# Nanobody mutations against a histidine kinase N-terminal domain-containing protein

Target, a histidine kinase N-terminal domain-containing protein from Eubacteriales: MTNTIKKISTAQTYLNNNEIEKIIEVSKSLDLMASFYEADVFIDVLSKFDDEAIVVAHGRPKEKSMYCENVIGKKALIENEPGVIKCLKTGERVRDIKALTQEYKLVKQNIQPITLDDKVLAVLIVEKDISSEVKNAFNASEDEENKN

Starting nanobody, numbered sequentially rather than by an antibody scheme: QVQLQESGGGLVQAGGSLRLSCAASGGTSGIIRMGWFRQAPGKEREFVAASIWVADITYYADSVRGRFTISRDNAKNTVYLEMNSLKPEDTAVYYCAAGTTIDNLGPDPENFDFWGQGTQVTVSS

Structure prediction before any mutation:
């Protein structure tokens, strides 16, 4: 995790060594956060190329990860994950925003900036699958319809 | 059950615009997304665009991104496809499709449960 964060950040961002070390420090707690939230947790950085973010770290919950493949190094585009780009550019927390993942899964994201001296370096993202919530609402609607 | 009715197809010159509509009727409460596919003669049916009703999210095939816009009117259970900067390569029968499954939101036609009869779009040079 540490070497991968450093490689991607050095090659594809304007972050300096102190800023990268801050991101690495936060990343050490990512698996604990994923276990606590029972959710996939990510750190993304803003790339040198405008309106693009890059996944640099992924904390997996032990039993309920939505992700089968390694997504570290993959890009997040503004059209697919606008909350990620907004938080990276503005530093404003984004809560309860719906997104469609690269694996076509519907998620709800909570996004928070990672900062050093009031500069946004990266974002921390907690993603929860909302498929069960929609399935439950759909099944309840079908049961109501079928009663008659 | 769910019935889908397309309208708005026709003949248009290259560079022109056309707006397709698809109205859903019947038991529409289970619809999670609606979208558009197209099929040119001798080719496989290909994804164009979809709108996920439960999440207010839209997504597009790369070949139409920036030229086509999908939108919806929830009050009318209707989805629209605005097609701009049309090319002869866009000539096809356009099909409306509806999906009821949240687990399979990918663009494969097998993941859509209901289909319209199609409407012909012809783009002349």
């Amino acid at each position: 995790m540490t070497n991968t964060i450093k490689k991607i950040s050095t090659a594809q961002t304007y972050l300096n060594n102190n800023e990268i070390e801050k991101i690495i420090e936060v990343s050490k707690s990512l698996d604990l956060m994923a276990s606590f939230y029972e959710a996939d947790v990510f750190i993304d950085v803003l790339s040198k190329f405008d309106d693009e973010a890059i996944v640099v770290a992924h904390g997996r919950p032990k039993e309920k990860s939505m992700y089968c493949e390694n997504v570290i190094g993959k890009k997040a585009l503004i059209e697919n994950e606008p909350g990620v780009i907004k938080c990276l550019k503005t530093g404003e927390r984004v809560r309860d925003i719906k997104a469609l993942t690269q694996e076509y899964k519907l998620v709800k994201q909570n996004i928070q900036p990672i900062t050093l001296d009031d500069k946004v370096l990266a974002v921390l993202i907690v993603e929860k699958d909302i498929s069960s919530e929609v399935k439950n609402a759909f099944n309840a609607s079908e049961d109501e319809e079928n009663k008659n | 059950q769910v019935q889908l009715q397309e309208s708005g197809g026709g003949l248009v010159q290259a560079g022109g615009s056309l707006r397709l509509s698809c109205a859903a009727s019947g038991g529409t409460s289970g619809i999670i997304r609606m979208g558009w596919f197209r099929q040119a003669p001798g080719k496989e049916r290909e994804f164009v665009a979809a709108s996920i009703w439960v999440a207010d999210i839209t997504y597009y095939a790369d070949s139409v991104r920036g030229r086509f816009t999908i939108s919806r009117d929830n009050a009318k259970n209707t989805v629209y496809l605005e097609m701009n900067s049309l090319k002869p390569e866009d000539t096809a029968v356009y099909y409306c499709a509806a999906g009821t499954t949240i687990d399979n939101l990918g663009p494969d036609p097998e993941n859509f449960d209901f289909w319209g009869q199609g409407t012909q779009v012809t783009v002349s040079s």

All structures and changes in binding were predicted computationally, and none was confirmed by measurement.

## Trial 1

Introducing G30→Q + G106→W left predicted affinity about the same. In CDR1, Q30 rested against helical target residue F138, which glycine had only grazed. In CDR3, W106 turned a marginal contact with target Y104 into packing against E103 and Y104. The added contact brought no net benefit, and the starting design remained the incumbent.

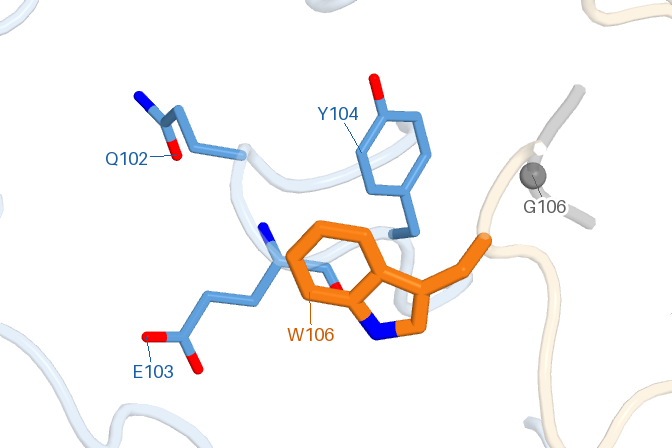
G106→W beside target Q102, E103 and Y104, with the old side chain gray, the new one orange and target residues blue. Throughout, dashed lines are the polar contacts of just the one model drawn; the description keeps to bonds found in a majority of the models.

## Trial 2

Much weaker binding was computed for I32→P + P107→S. In the incumbent, I32 of CDR1 had no consistent target contact, while P107 of CDR3 lay against target Y104. The variant could not be placed reliably, so its contacts were unknown. Moving proline's backbone constraint may have disturbed either loop.

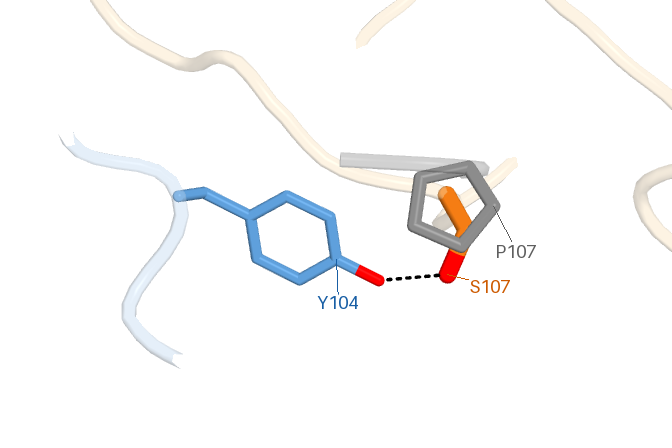
P107→S near target Y104.

## Trial 3

The G30→L + I52→M variant was predicted to bind about as well as the incumbent and was not kept. L30 only brushed target F138 and E142. In CDR2, M52 traded isoleucine's contact with target L100 for L106, which binder A55 lost. Binder T58 gained hydrogen bonds to target loop residues E79 and N80, without an overall gain.

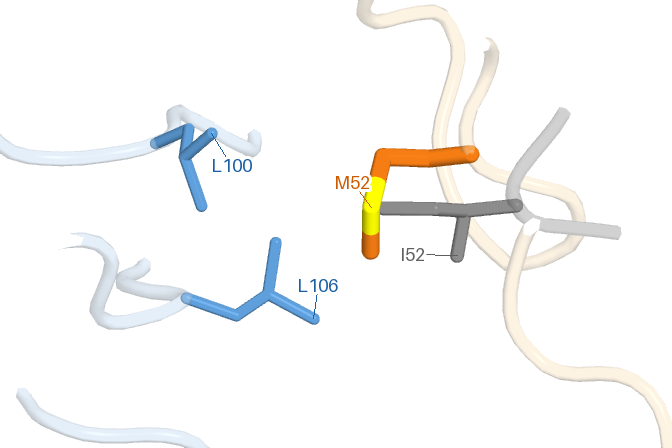
I52→M with target L100 and L106.

## Trial 4

The pair I57→V + T100→R outperformed the incumbent in the predictions and replaced it. The smaller V57 in CDR2 retained target strand residues A99 and L100 and exchanged K98 for N80, while binder T58 formed hydrogen bonds to E79 and N80. CDR3 position 100 had no persistent contact before or after. Valine may have seated CDR2 better, but the same hydrogen bonds had not sufficed in trial 3, and an indirect effect of arginine remained possible.

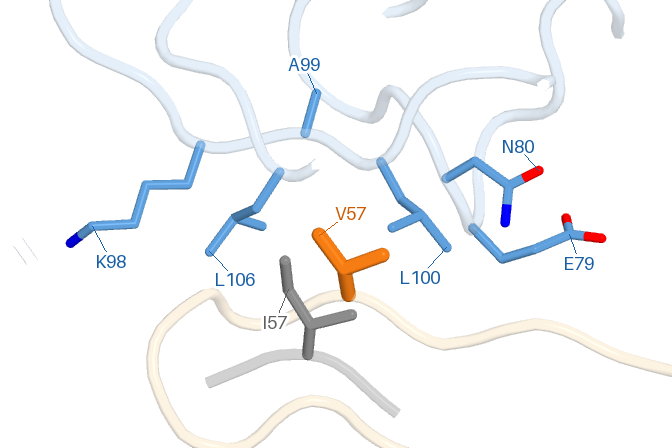
I57→V among target E79, N80, K98, A99, L100 and L106.

## Trial 5

With G30→D + V57→T applied, predicted binding went down. D30 replaced a faint contact with target F138 by a negative charge near target E142. T57, though shaped like valine, only skimmed the N80, A99 and L100 surface that V57 had covered. Charge repulsion and a hydroxyl on a largely nonpolar patch were both plausible costs.

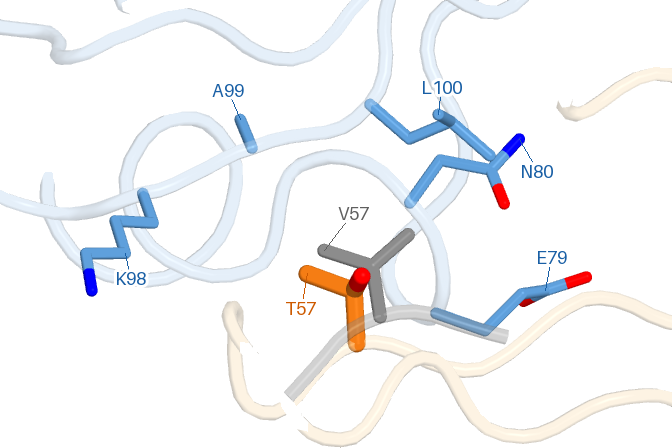
V57→T with target E79, N80, K98, A99 and L100.

## Trial 6

Introducing S29→K + V54→I raised predicted affinity, and both mutations entered the incumbent. In CDR1, K29 gave up serine's hydrogen bond to target E145 and kept only slight contact, although its charge suited that acidic stretch. In CDR2, a backbone hydrogen bond to target K98 gave way to I54 nestling against L106 and V134. The extra carbon may have helped bridge strand and helix, but neither mutation was tested alone.

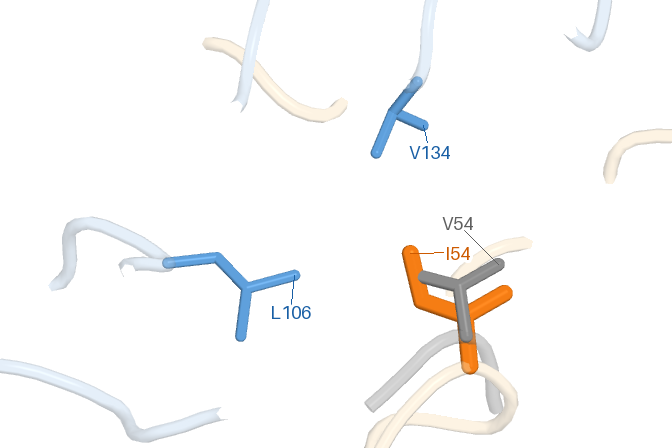
V54→I with target L106 and V134.

## Trial 7

For A55→I + G106→K, the computed binding was far weaker. CDR2 residue 55 moved from target K98 onto L106 and V134, while binder I54 lost L106 and V57 lost A99 and L100. This suggested that the larger side chain displaced its neighbours. Binder K106 made closer contact with target Y104, and K29 gained a hydrogen bond to N146, but these did not compensate.

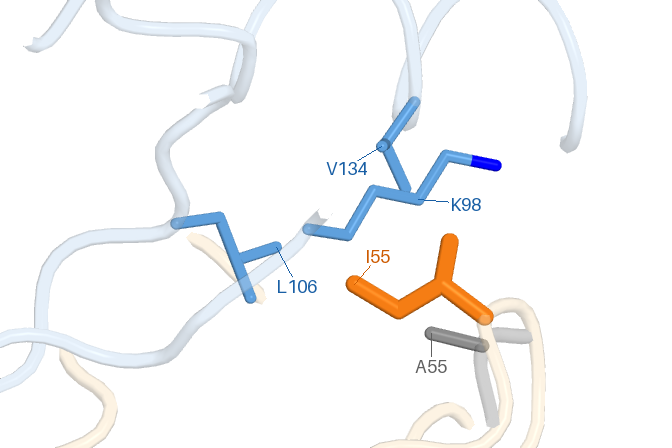
A55→I with target K98, L106 and V134, the old binder superimposed on the new pose.

## Trial 8

The G106→K + P107→L variant was predicted to be much less able to bind. Both new CDR3 side chains lay against target Y104, previously engaged by proline and only lightly by glycine. Despite added contacts from binder Y59 and D103, A55 lost target K98 and V57 lost A99 and L100. Replacing the glycine–proline pair may have reshaped CDR3 and shifted CDR2.

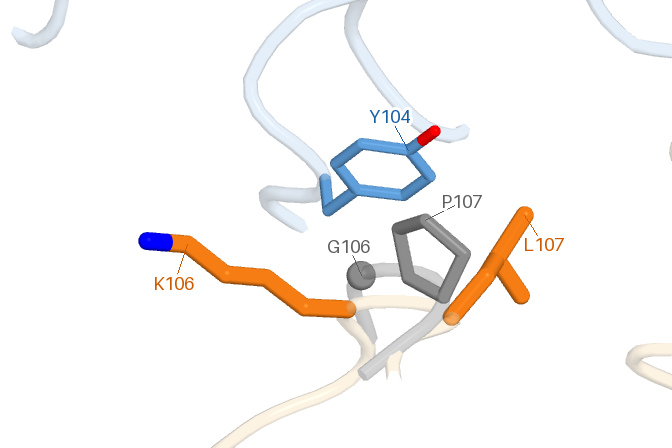
G106→K + P107→L beside target Y104.

## Trial 9

In the predictions, I32→F + Y59→M fell far below the incumbent. Binder I32 had by then come to rest on target F138, a contact F32 lacked. In CDR2, M59 retained tyrosine's partners, target L100 and Y104, but offered no flat ring. Binder L105 gained a backbone hydrogen bond to Y104, while A55 lost K98 and V57 lost A99 and L100, suggesting a poorer fit along the strand.

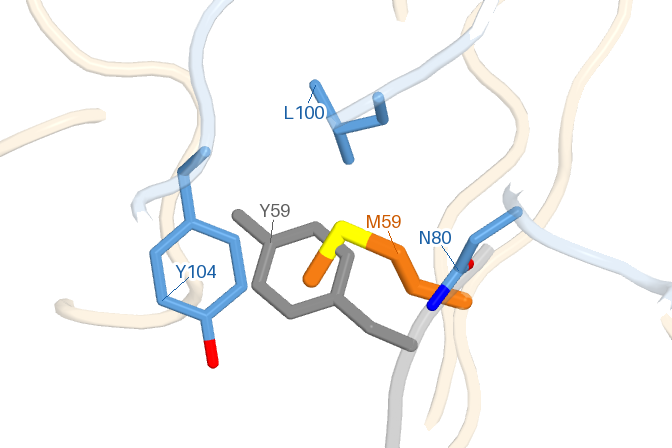
Y59→M with target N80, L100 and Y104.

## Trial 10

When I54→L + A55→V was applied, expected binding dropped sharply. L54 kept target V134 but lost L106, which V55 took up alongside its existing partner K98. Binder T58 lost its backbone hydrogen bond to target E79, and framework R65 lost its salt bridge to target E52. Since hydrophobicity was preserved, altered branching or added bulk seemed the likelier cause.

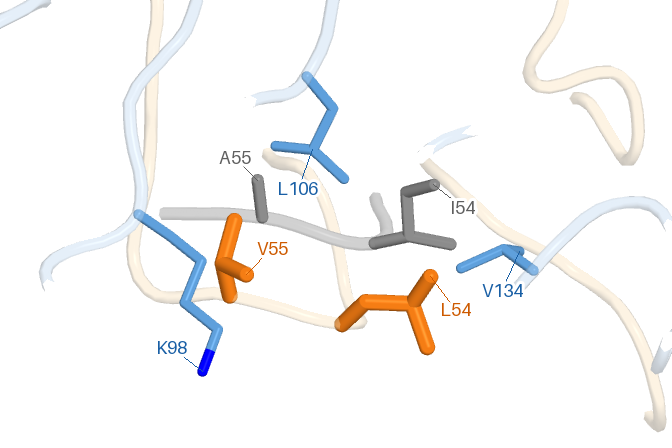
I54→L + A55→V with target K98, L106 and V134.

## Trial 11

Introducing K29→Q + G106→F greatly lowered predicted affinity. Q29 exchanged a slight contact with target E145 for contact with E142 and a hydrogen bond to N146, while binder F106 settled against Y104. CDR2 rearranged, with A55 and V57 gaining target L106, I54 losing it and V57 losing L100. Removing a positive charge near the glutamates may have mattered. Bulk at 106 was an insufficient explanation, given the tryptophan in trial 1.

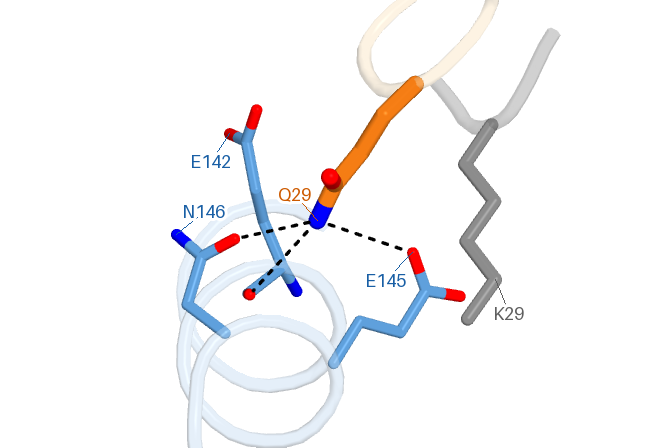
K29→Q with target E142, E145 and N146.

## Trial 12

Far weaker binding was computed for D56→Y + L105→Y. In CDR2, Y56 lost aspartate's light contacts with target E79 and P82. In CDR3, Y105 kept leucine's partners L100 and L106 but lost Y104. The hydrogen bonds from binder T58 to E79 and N80 also disappeared, as did the salt bridge from binder D103 to target K135. The rings may have been too large to leave these polar pairs aligned.

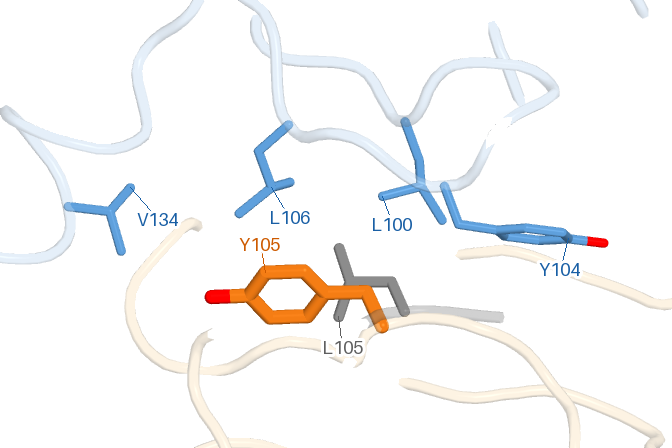
L105→Y with target L100, Y104, L106 and V134.

## Trial 13

The I102→L + G106→P variant was expected to bind less well. In CDR3, I102 had spanned target L106, S131, V134 and K135, whereas L102 reached only L106 and V134. Binder P106 met Y104 more closely than glycine had, but CDR2 contacts shifted and T58 lost its backbone bond to E79. Leucine's shape may have suited the helix less well, or proline may have strained the loop.

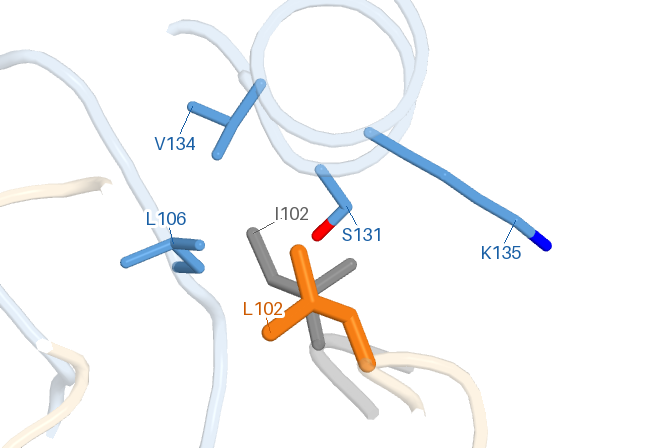
I102→L with target L106, S131, V134 and K135.

## Trial 14

The pair I102→D + L105→V underperformed the incumbent by a wide predicted margin. D102 surrendered isoleucine's packing and scarcely met target K135, despite their opposite charges. The shorter V105 kept target L106 but lost L100 and Y104. Binder I52 gained L106 as I54 lost it. Reduced nonpolar coverage by CDR3 was the likely cost.

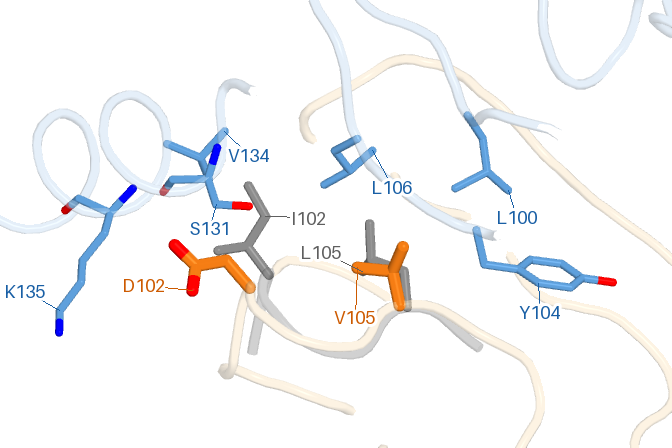
I102→D + L105→V with target L100, Y104, L106, S131, V134 and K135.

## Trial 15

With Y59→L + L105→K applied, predicted binding fell steeply. Both original residues had rested on target L100 and Y104, with binder L105 also reaching L106. No dependable binding geometry emerged for the variant. Removing a ring and introducing a charge at the same hydrophobic patch could have been responsible.

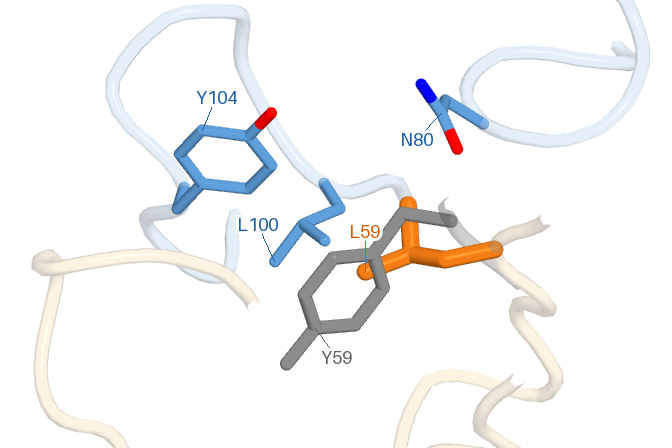
Y59→L near target N80, L100 and Y104.

## Trial 16

Introducing I52→L + D103→F markedly reduced predicted affinity. Binder L52 left target L100 and only grazed L106. F103 leaned on target S131 but could not replace aspartate's salt bridge to K135. The contacts from binder V57 to A99, T58 to N80 and R65 to target E52 were also lost. Forfeited charge pairing and looser CDR2 packing may both have contributed.

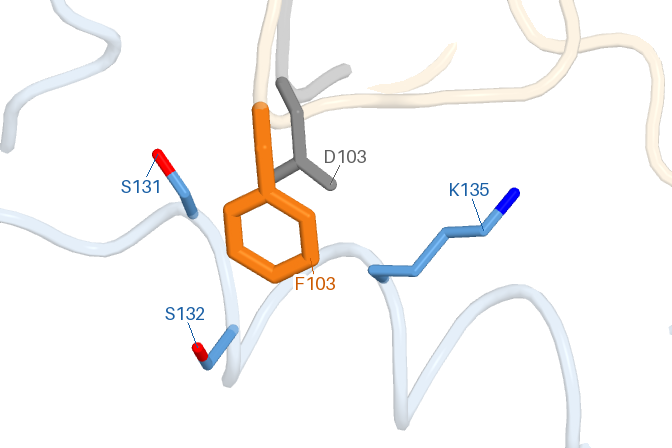
D103→F with target S131, S132 and K135.

## Trial 17

Tighter binding was computed for G30→S + I52→F, which became the incumbent. S30, like glycine, only brushed target F138. Binder F52 covered both L100 and L106, where isoleucine had engaged L100 and methionine L106. Binder V57 and L105 relinquished L100, and L105 gained target K105. The ring's broader coverage was a plausible explanation, although serine's contribution was not isolated.

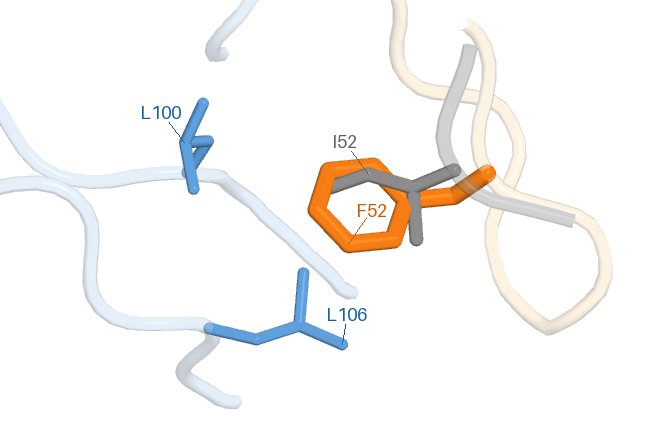
I52→F with target L100 and L106.

## Trial 18

The A55→I + L105→F variant was predicted to bind much less well. I55 added target L106 to alanine's K98 contact, while binder I54 lost L106. F105 kept L106 but traded target Y104 and K105 for L100. Binder T58 lost its hydrogen bond to N80, and R65 its salt bridge to target E52. Crowding around target L106 was a possible cause.

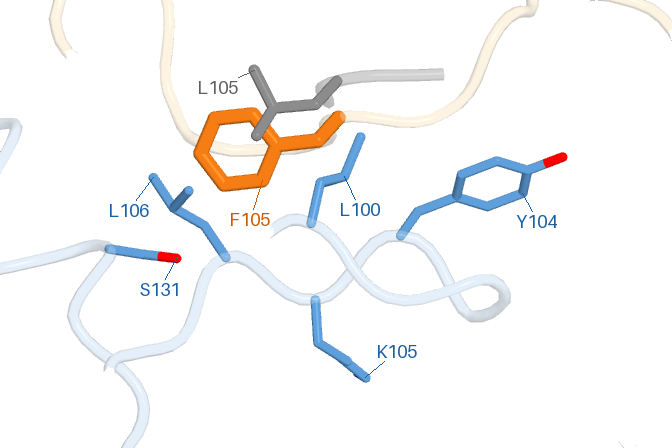
L105→F with target L100, Y104, K105, L106 and S131.

## Final design and target preferences

The best design came from trial 17 and carried S29→K + G30→S + I52→F + V54→I + I57→V + T100→R. It had a confidently modelled interface and was predicted to bind far better than the starting nanobody.

Final sequence: QVQLQESGGGLVQAGGSLRLSCAASGGTKSIIRMGWFRQAPGKEREFVAASFWIADVTYYADSVRGRFTISRDNAKNTVYLEMNSLKPEDTAVYYCAAGRTIDNLGPDPENFDFWGQGTQVTVSS

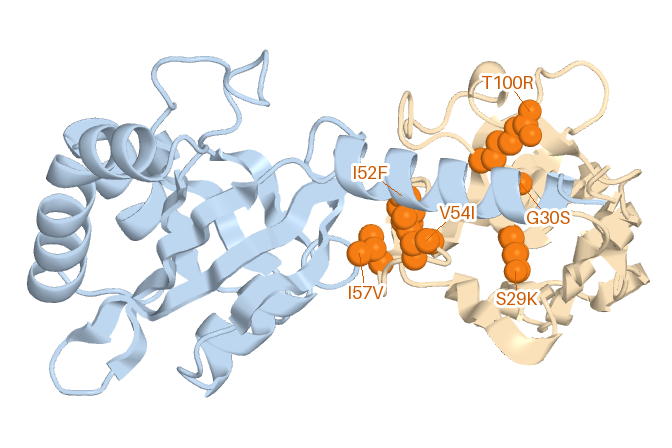
The final complex, with the target pale blue, the binder pale orange and side chains differing from the start as orange spheres.

The predictions favored closely fitted nonpolar side chains over target L100, Y104, L106 and V134. In CDR2, this meant aromatic F52 and Y59, branched I54, and compact A55 and V57. In CDR3, it meant I102 against the helix, medium-sized L105 on the strand and P107 against Y104. Around this core, they favored backbone hydrogen bonding from binder T58 to target E79 and N80, acidic D103 opposite K135, and basic R65 opposite target E52 and E79. Binder K29 near E145 accompanied a gain, while position 30 tolerated several uncharged residues.

Because mutations came in pairs, individual effects remained inferences. The predictions argued against enlarging A55, replacing I32, Y59, I102, L105 or P107, putting polar groups on the hydrophobic patch, and placing an acid near target E142. Added contact with target Y104 from binder position 106 never accompanied an improvement. New contacts were generally favored only when the core packing and its surrounding polar bonds stayed largely intact.